Mutating a nanobody against an Lrp/AsnC family regulator

The starting design is a nanobody modelled against a helix and a neighboring strand of an Lrp/AsnC family transcriptional regulator from Alphaproteobacteria.

Target: MREKKSTEFAPLDEKDRRILRSLQEDGRMSHLALAEKVNLSATPCVRRVRRLEEEGFIRQYAAAVDPRAAGFNVCVIVMMKLSAKTRQAAEKFTAAIAKVKAVSECHSLSGRYDYLCKVYARDVAEFESLVMSDLSQLPGLMDMESFFILSSPVDARGVPV

Starting nanobody: QVQLVESGGGLAQAGGSLRLSCAASGRTYILTSMAWFRQPPGKEREFVAAGLWSAGKIYYADSVKGRFTISRDNAKNTVYLQMNSLKPEDTAVYYCAALFADPDDPGVRRFYWGQGTQVTVSS

A model of the two together, with the target as the first chain:
């Protein structure tokens, strides 16, 4: 049976929300510790986690790497504007920017700019080289403005479930 | 606003020289880096040379190394490409691209393309 798209996502109940909050804070939490924290026995807790994974509420488990510890001392927000606002221009741009490994995030925006990107580099010189070698070659790029991130008082907090 | 204008293109004979200029006009910004690219007839745009002034680094494509020299004049906010020992293969539209820092907020960078200047090298 495949009739799933419009009715597949059951509403989250409070136990589900507590599971999601806990896993956003510690994705390596054991099933036993998670069950205890959300007031479930182990079997129902595991079943809920598996459902949340299967239904797409939990997309992945991944390590959050400290950029400075890994030698990335520069993080830059780059705002980009394309010369044309067509679907074809957007498709060419997104295909090209997906290949730029230094780009950790890329978002299509409403408003004055078309895209916001987050770029990591080892230093300012590497960022400038990236601009000249990779970013300047992006199809349709008309305008680019970048802002060095000075600090991140709130970083990667997740969604408020 | 800043505009980049290339000049100095034209016709040269093989073995000759040309000097391209890329001048910024408009608001005064600090040039932090710039590059020259070229687009030969019927081909994609390709890298020629770059100056990363804040890092003190200069790069050249292998095809122009030893023949072309990039330089700048900060007083005029102008960058140059001296092209010596020209070859017919150097025929292209030459573009500058530049990255500027805001003098009041050096963490803000803006990028600009020039409109291009034609270089033709005949045998």
């Amino acid at each position: 049976m495949r009739e799933k798209k419009s009715t597949e996502f059951a509403p989250l109940d409070e136990k589900d929300r507590r599971i999601l909050r806990s896993l956003q804070e510690d994705g390596r939490m054991s099933h036993l510790a998670l069950a205890e924290k959300v007031n479930l026995s182990a079997t129902p807790c595991v079943r809920r986690v598996r459902r949340l994974e299967e239904e797409g509420f939990i997309r992945q488990y991944a390590a959050a790497v400290d950029p400075r510890a890994a030698g990335f001392n520069v993080c830059v927000i780059v705002m980009m504007k394309l010369s044309a606002k067509t679907r074809q221009a957007a498709e060419k741009f997104t295909a090209a920017i997906a290949k730029v490994k230094a780009v950790s995030e890329c978002h299509s925006l409403s408003g004055r700019y078309d895209y916001l990107c987050k770029v990591y580099a080892r230093d300012v010189a590497e960022f400038e080289s990236l601009v000249m070698s990779d970013l300047s070659q992006l199809p349709g790029l008309m305008d680019m403005e970048s802002f060095f991130i000075l600090s991140s008082p709130v970083d990667a907090r997740g969604v408020p479930v | 606003q800043v505009q980049l204008v290339e000049s100095g293109g034209g016709l040269a004979q093989a073995g000759g020289s040309l000097r391209l200029s890329c001048a910024a006009s408009g608001r005064t910004y600090i040039l932090t880096s710039m590059a020259w690219f070229r687009q030969p007839p019927g081909k994609e745009r390709e890298f020629v040379a770059a100056g990363l002034w804040s890092a003190g680094k200069i790069y050249y494509a292998d095809s122009v190394k030893g023949r072309f020299t990039i330089s700048r004049d900060n007083a005029k906010n102008t960058v140059y490409l001296q092209m010596n020992s020209l070859k017919p293969e150097d025929t292209a539209v030459y573009y500058c691209a530049a990255l500027f820092a805001d003098p009041d907020d050096p963490g803000v960078r803006r990028f600009y393309w020039g409109q291009g200047t034609q270089v033709t090298v005949s045998s």

Numbering runs sequentially along each chain, without an antibody scheme. The nanobody's CDR3 pairs backbone to backbone with target strand residues Met144, Ser146 and Phe148, while all three CDRs touch the helix carrying Glu128, Val131 and Met132. Every structure and binding change here comes from computer prediction, with nothing measured at the bench. The starting design is the first lead.

1. What happens with CDR3 mutations Arg109 to Ser and Arg110 to Lys? Arg109 forms a salt bridge with target Glu128, pairs with Ser146 and rests against Phe148. Arg110 forms salt bridges with target Asp143 and Glu145 and hydrogen-bonds to Tyr113. Prediction: The candidate ranks worse. Ser109 holds only target Ser146, and Lys110 just grazes Met144. Losing the salt bridges probably matters, though either mutation could be responsible.

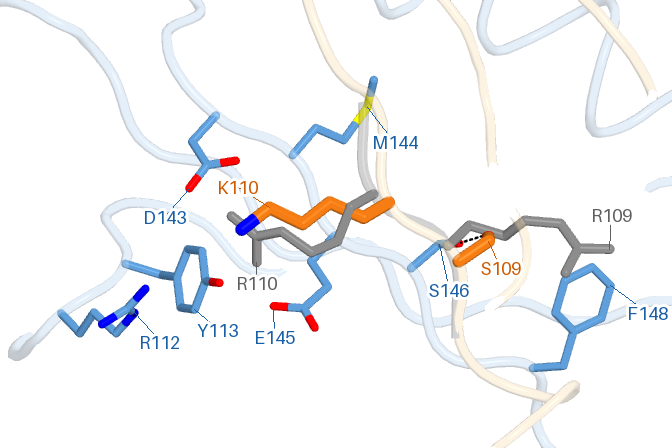
Arg109 to Ser and Arg110 to Lys near target Asp143, Glu145 and Ser146, with old side chains gray, new ones orange and target residues blue. Throughout, dashed lines are the polar contacts of just the one model drawn; the description keeps to bonds found in a majority of the models.

2. How do Ser54 to Phe and Val108 to Thr fare? In CDR2, Ser54 hydrogen-bonds to target Glu128; in CDR3, Val108 lies against target Glu145 and Phe147. Prediction: The modelled interface deteriorates. Phe54 finds no lasting partner, Thr108 loses target Phe147, and binder Arg110 loses Asp143. Polar threonine may suit the aromatic neighbor less well, but its effect is not isolated.

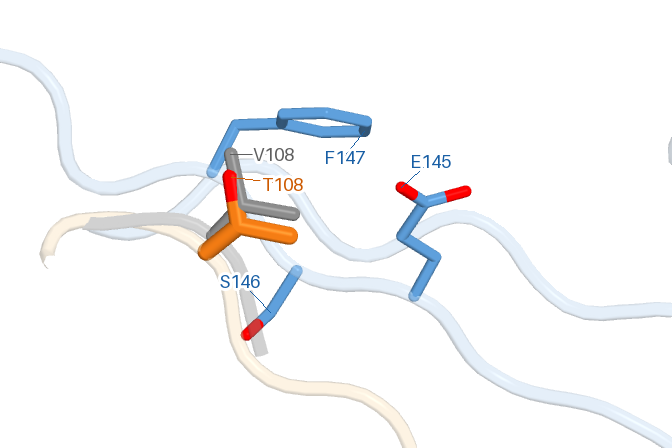
Val108 to Thr beside target Glu145 and Phe147.

3. What about Ser54 to Ala with Arg109 to Ile? Both original side chains make polar contacts with target Glu128. Prediction: The calculation strongly disfavors the pair and yields no reliable complex. Neither replacement can hydrogen-bond through its side chain, which may leave the acid short of partners.

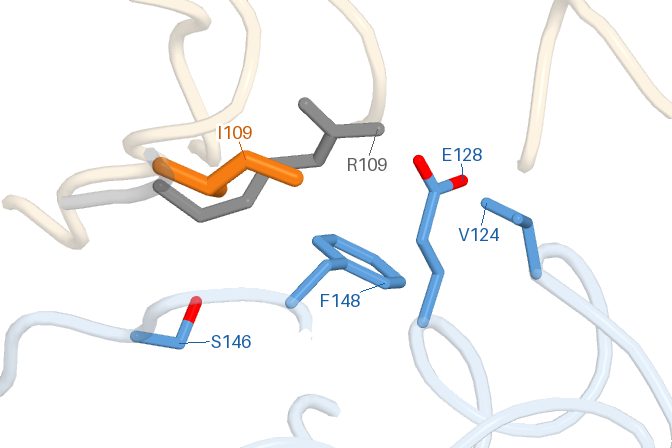
Arg109 to Ile near target Glu128, Ser146 and Phe148.

4. What does Arg110 to Lys do alone? The arginine reaches target Tyr113, Asp143 and Glu145, close to the like charge of Arg112. Prediction: The ranking is essentially unchanged, and the lead stays. Lys110 merely leans on target Glu145, so these salt bridges seem dispensable. That points toward position 109 in candidate 1.

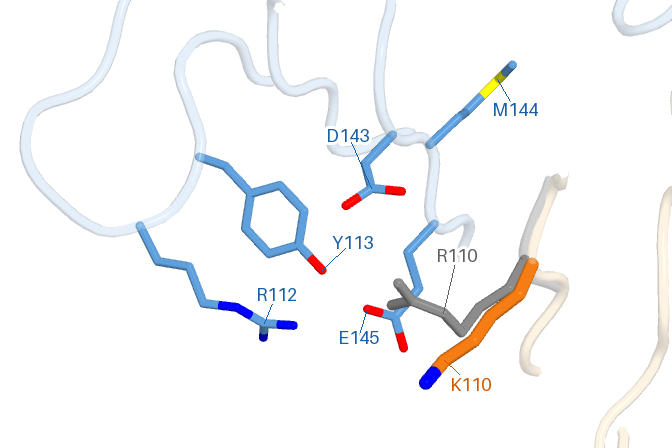
Arg110 to Lys near target Arg112, Asp143 and Glu145.

5. How does Ser33 to Val compare? This CDR1 serine sits against target Glu128. Prediction: It ranks far worse, and the nanobody cannot be placed with confidence. A branched, nonpolar side chain may fit poorly so close to the carboxylate.

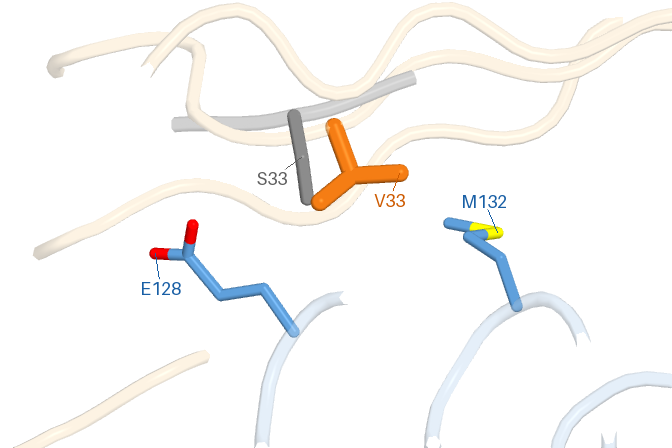
Ser33 to Val near target Glu128 and Met132.

6. What follows from Ala55 to Tyr and Ala97 to Tyr? Ala55 in CDR2 touches target Ala125, while Ala97 in CDR3 only brushes target Met132. Prediction: The candidate badly underperforms in silico, with no trustworthy binding mode. One or both rings may crowd the interface.

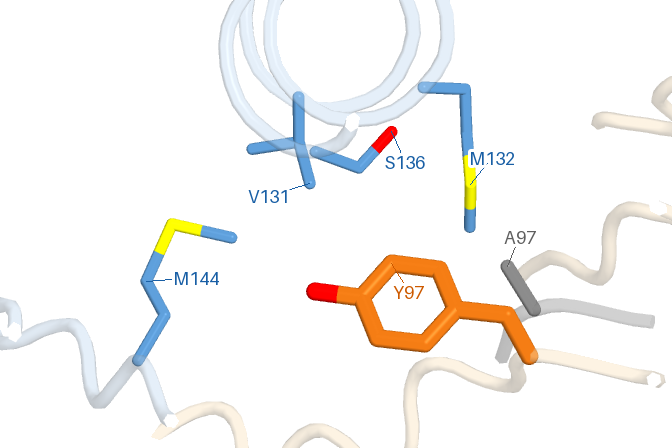
Ala97 to Tyr near target Val131, Met132 and Ser136.

7. And Arg109 to Tyr by itself? The arginine links target Glu128 on the helix with Ser146 and Phe148 on the strand. Prediction: The nanobody is predicted to bind more weakly. Tyr109 keeps both strand contacts but loses the salt bridge, and neighboring binder residues shed contacts too. Packing apparently cannot replace the positive charge.

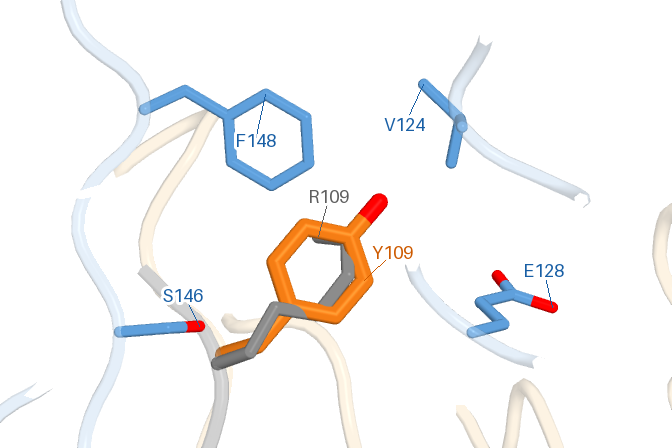
Arg109 to Tyr near target Glu128, Ser146 and Phe148.

8. What comes of Leu52 to Ile and Leu99 to Ile? Leu52 in CDR2 contacts target Glu128 and Ser129; Leu99 in CDR3 contacts target Glu128 and Val131. Prediction: The pair is favored by the calculation and becomes the current lead. Ile52 trades target Ser129 for Ala125, and Ile99 adds Met132. Binder Ser33 gains a hydrogen bond to Glu128 as Ser54 loses one. The altered branching may fit the helix better, though neither mutation can be credited alone.

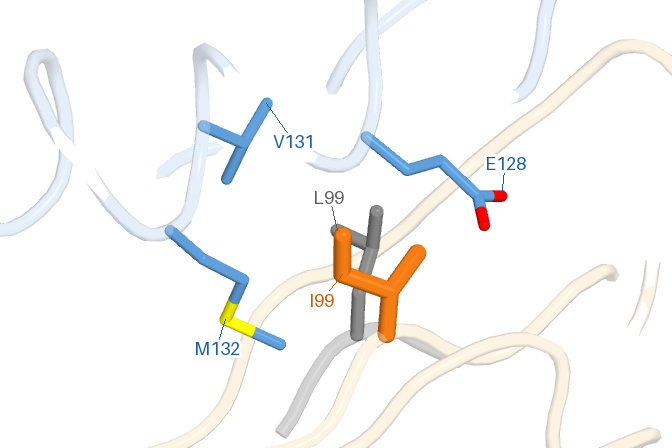
Leu99 to Ile beside target Glu128, Val131 and Met132.

9. Where do Thr32 to Ile and Ile52 to Leu leave the design? In the current lead, CDR1's Thr32 hydrogen-bonds to target Glu128, and Ile52 meets Ala125 and Glu128. Prediction: It ranks much worse, with no dependable complex. Since the starting design accommodates Leu52, losing the threonine hydroxyl is the likelier cause.

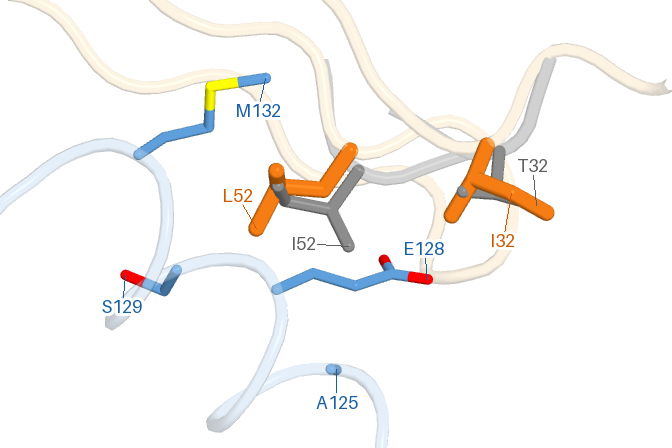
Thr32 to Ile and Ile52 to Leu near target Ala125, Glu128 and Ser129.

10. What is the effect of Met34 to Ser? This CDR1 methionine has only marginal contact with target Met132. Prediction: The modelled interface improves, and Ser34 joins the current lead. The serine is equally peripheral, although binder Ile52 now also reaches target Ser129. The contacts do not really explain the gain.

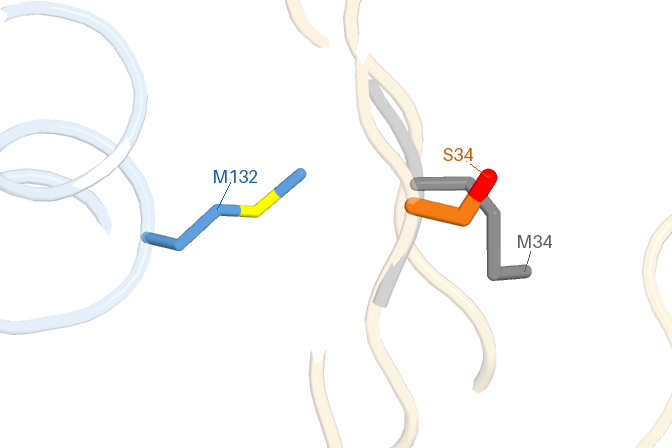
Met34 to Ser near target Met132.

11. How does Ser33 to Tyr do alongside Arg109 to Tyr? Ser33 offers target Glu128 a hydrogen bond, and Arg109 offers it a salt bridge. Prediction: The candidate is heavily disfavored, and its placement is too uncertain to read. Mutations at each position have already hurt separately; added bulk at 33 and lost charge at 109 plausibly both contribute.

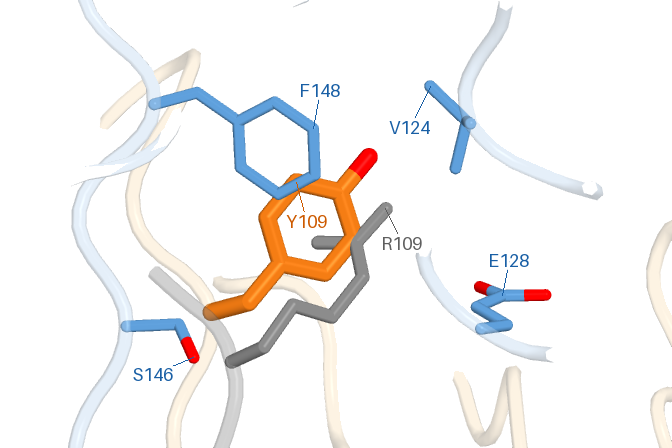
Arg109 to Tyr with target Val124, Glu128 and Phe148.

12. What about Ile99 to Leu with Phe111 to Leu? Ile99 touches target Glu128, Val131 and Met132. Phe111 in CDR3 covers target Val131, Met132, Ser136 and Met144, and pairs with the Met144 backbone. Prediction: This candidate outperforms the current lead in silico and replaces it. Both leucines let go of Met132 but keep the other contacts, and binder Ser33 loses its hydrogen bond to Glu128. Framework Trp113 gains contact with target Leu141 and a hydrogen bond to the Ser136 backbone. A smaller residue at 111 may let the tryptophan settle closer, though the mutations are not tested separately.

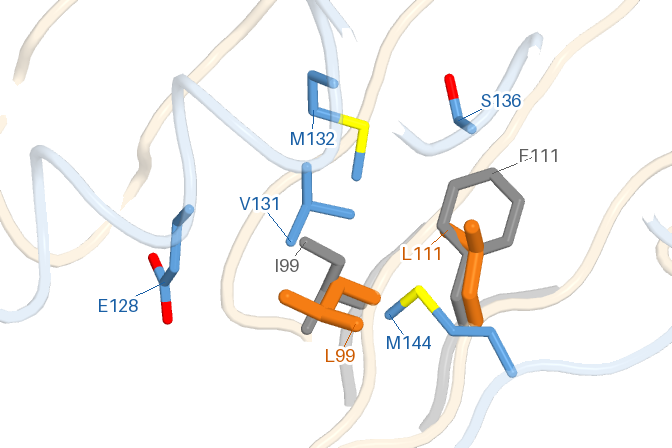
Phe111 to Leu and Ile99 to Leu near target Val131, Met132 and Met144.

13. How does Ser33 to Asp fare? The serine now nestles against target Glu128 and Met132. Prediction: Much weaker binding is expected. Asp33 keeps both contacts but brings a negative charge beside Glu128, and binder Thr32 loses its hydrogen bond to that acid. Repulsion probably adds to the size problem suggested by valine and tyrosine.

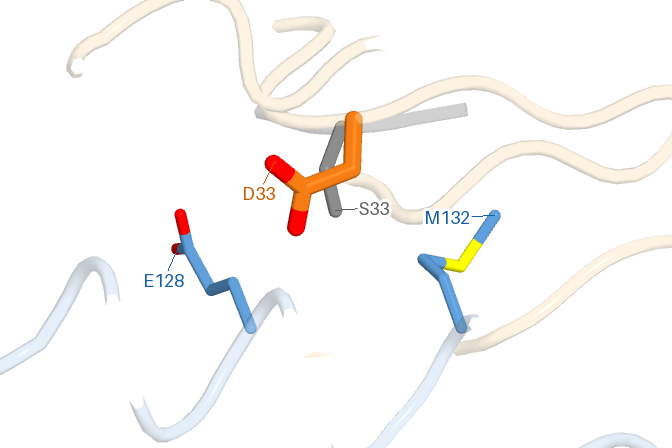
Ser33 to Asp beside target Glu128 and Met132.

14. What do Leu99 to Gln and Gly107 to Ala bring? Leu99 lies against target Glu128 and Val131, while CDR3's Gly107 pairs with the target Phe148 backbone. Prediction: The calculation finds little difference, so neither mutation is kept. Gln99 hydrogen-bonds to Glu128 while still touching Val131, and Ala107 preserves the pairing. Binder Ser33 also regains its bond to Glu128, so extra hydrogen bonds evidently need not raise the ranking.

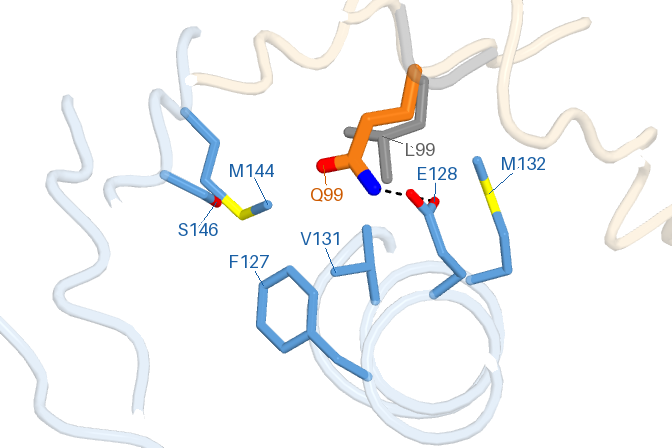
Leu99 to Gln beside target Glu128 and Val131.

15. What results from Ala55 to Phe and Leu111 to Asp? Ala55 now only skims target Ala125, and Leu111 contacts target Val131, Ser136 and Met144. Prediction: The modelled interface deteriorates sharply. Phe55 reaches target Val124 and Ala125, but Asp111 abandons Val131 and Ser136 and sits near the like charge of Asp143. Binder Trp113 loses its two recently gained contacts. An acid in this largely nonpolar patch is the likely problem, although a ring at 55 also features in candidate 6.

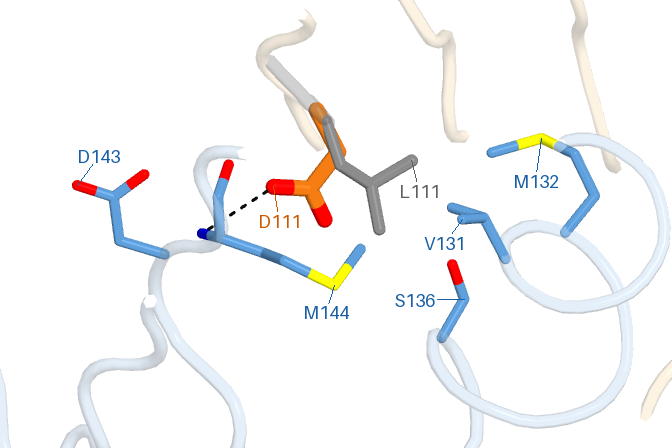
Leu111 to Asp near target Val131, Asp143 and Met144.

The best design overall is candidate 12, which carries Met34 to Ser, Leu52 to Ile and Phe111 to Leu, with position 99 back at leucine. It ranks far better than the start, and its interface is predicted with confidence.

Final nanobody: QVQLVESGGGLAQAGGSLRLSCAASGRTYILTSSAWFRQPPGKEREFVAAGIWSAGKIYYADSVKGRFTISRDNAKNTVYLQMNSLKPEDTAVYYCAALFADPDDPGVRRLYWGQGTQVTVSS

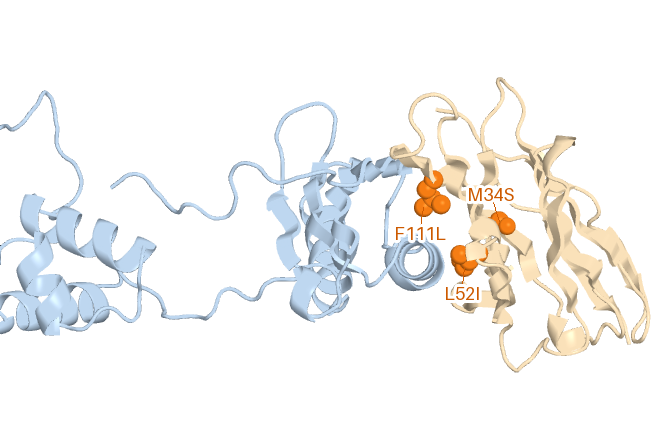
The final complex, with the target pale blue, the nanobody pale orange and side chains that differ from the start as orange spheres.

What does this target want from a binder? The predictions favor surrounding target Glu128 with a positive Arg109, a small Ser33 and, less certainly, the hydroxyl of Thr32. They favor CDR3 backbone pairing through positions 107, 109 and 111, with Val108 against target Phe147. Medium-sized nonpolar side chains suit the helix: Ile52, Leu99 and Leu111, with Trp113 reaching target Ser136 and Leu141. Ser34 is favored for unclear reasons, while Lys110, or Gln99 together with Ala107, appears tolerated. The calculations argue against anything larger or acidic at 33 and against removing the charge at 109. On evidence from paired mutations only, they also discourage an acid at 111 and aromatic rings at 54, 55 or 97.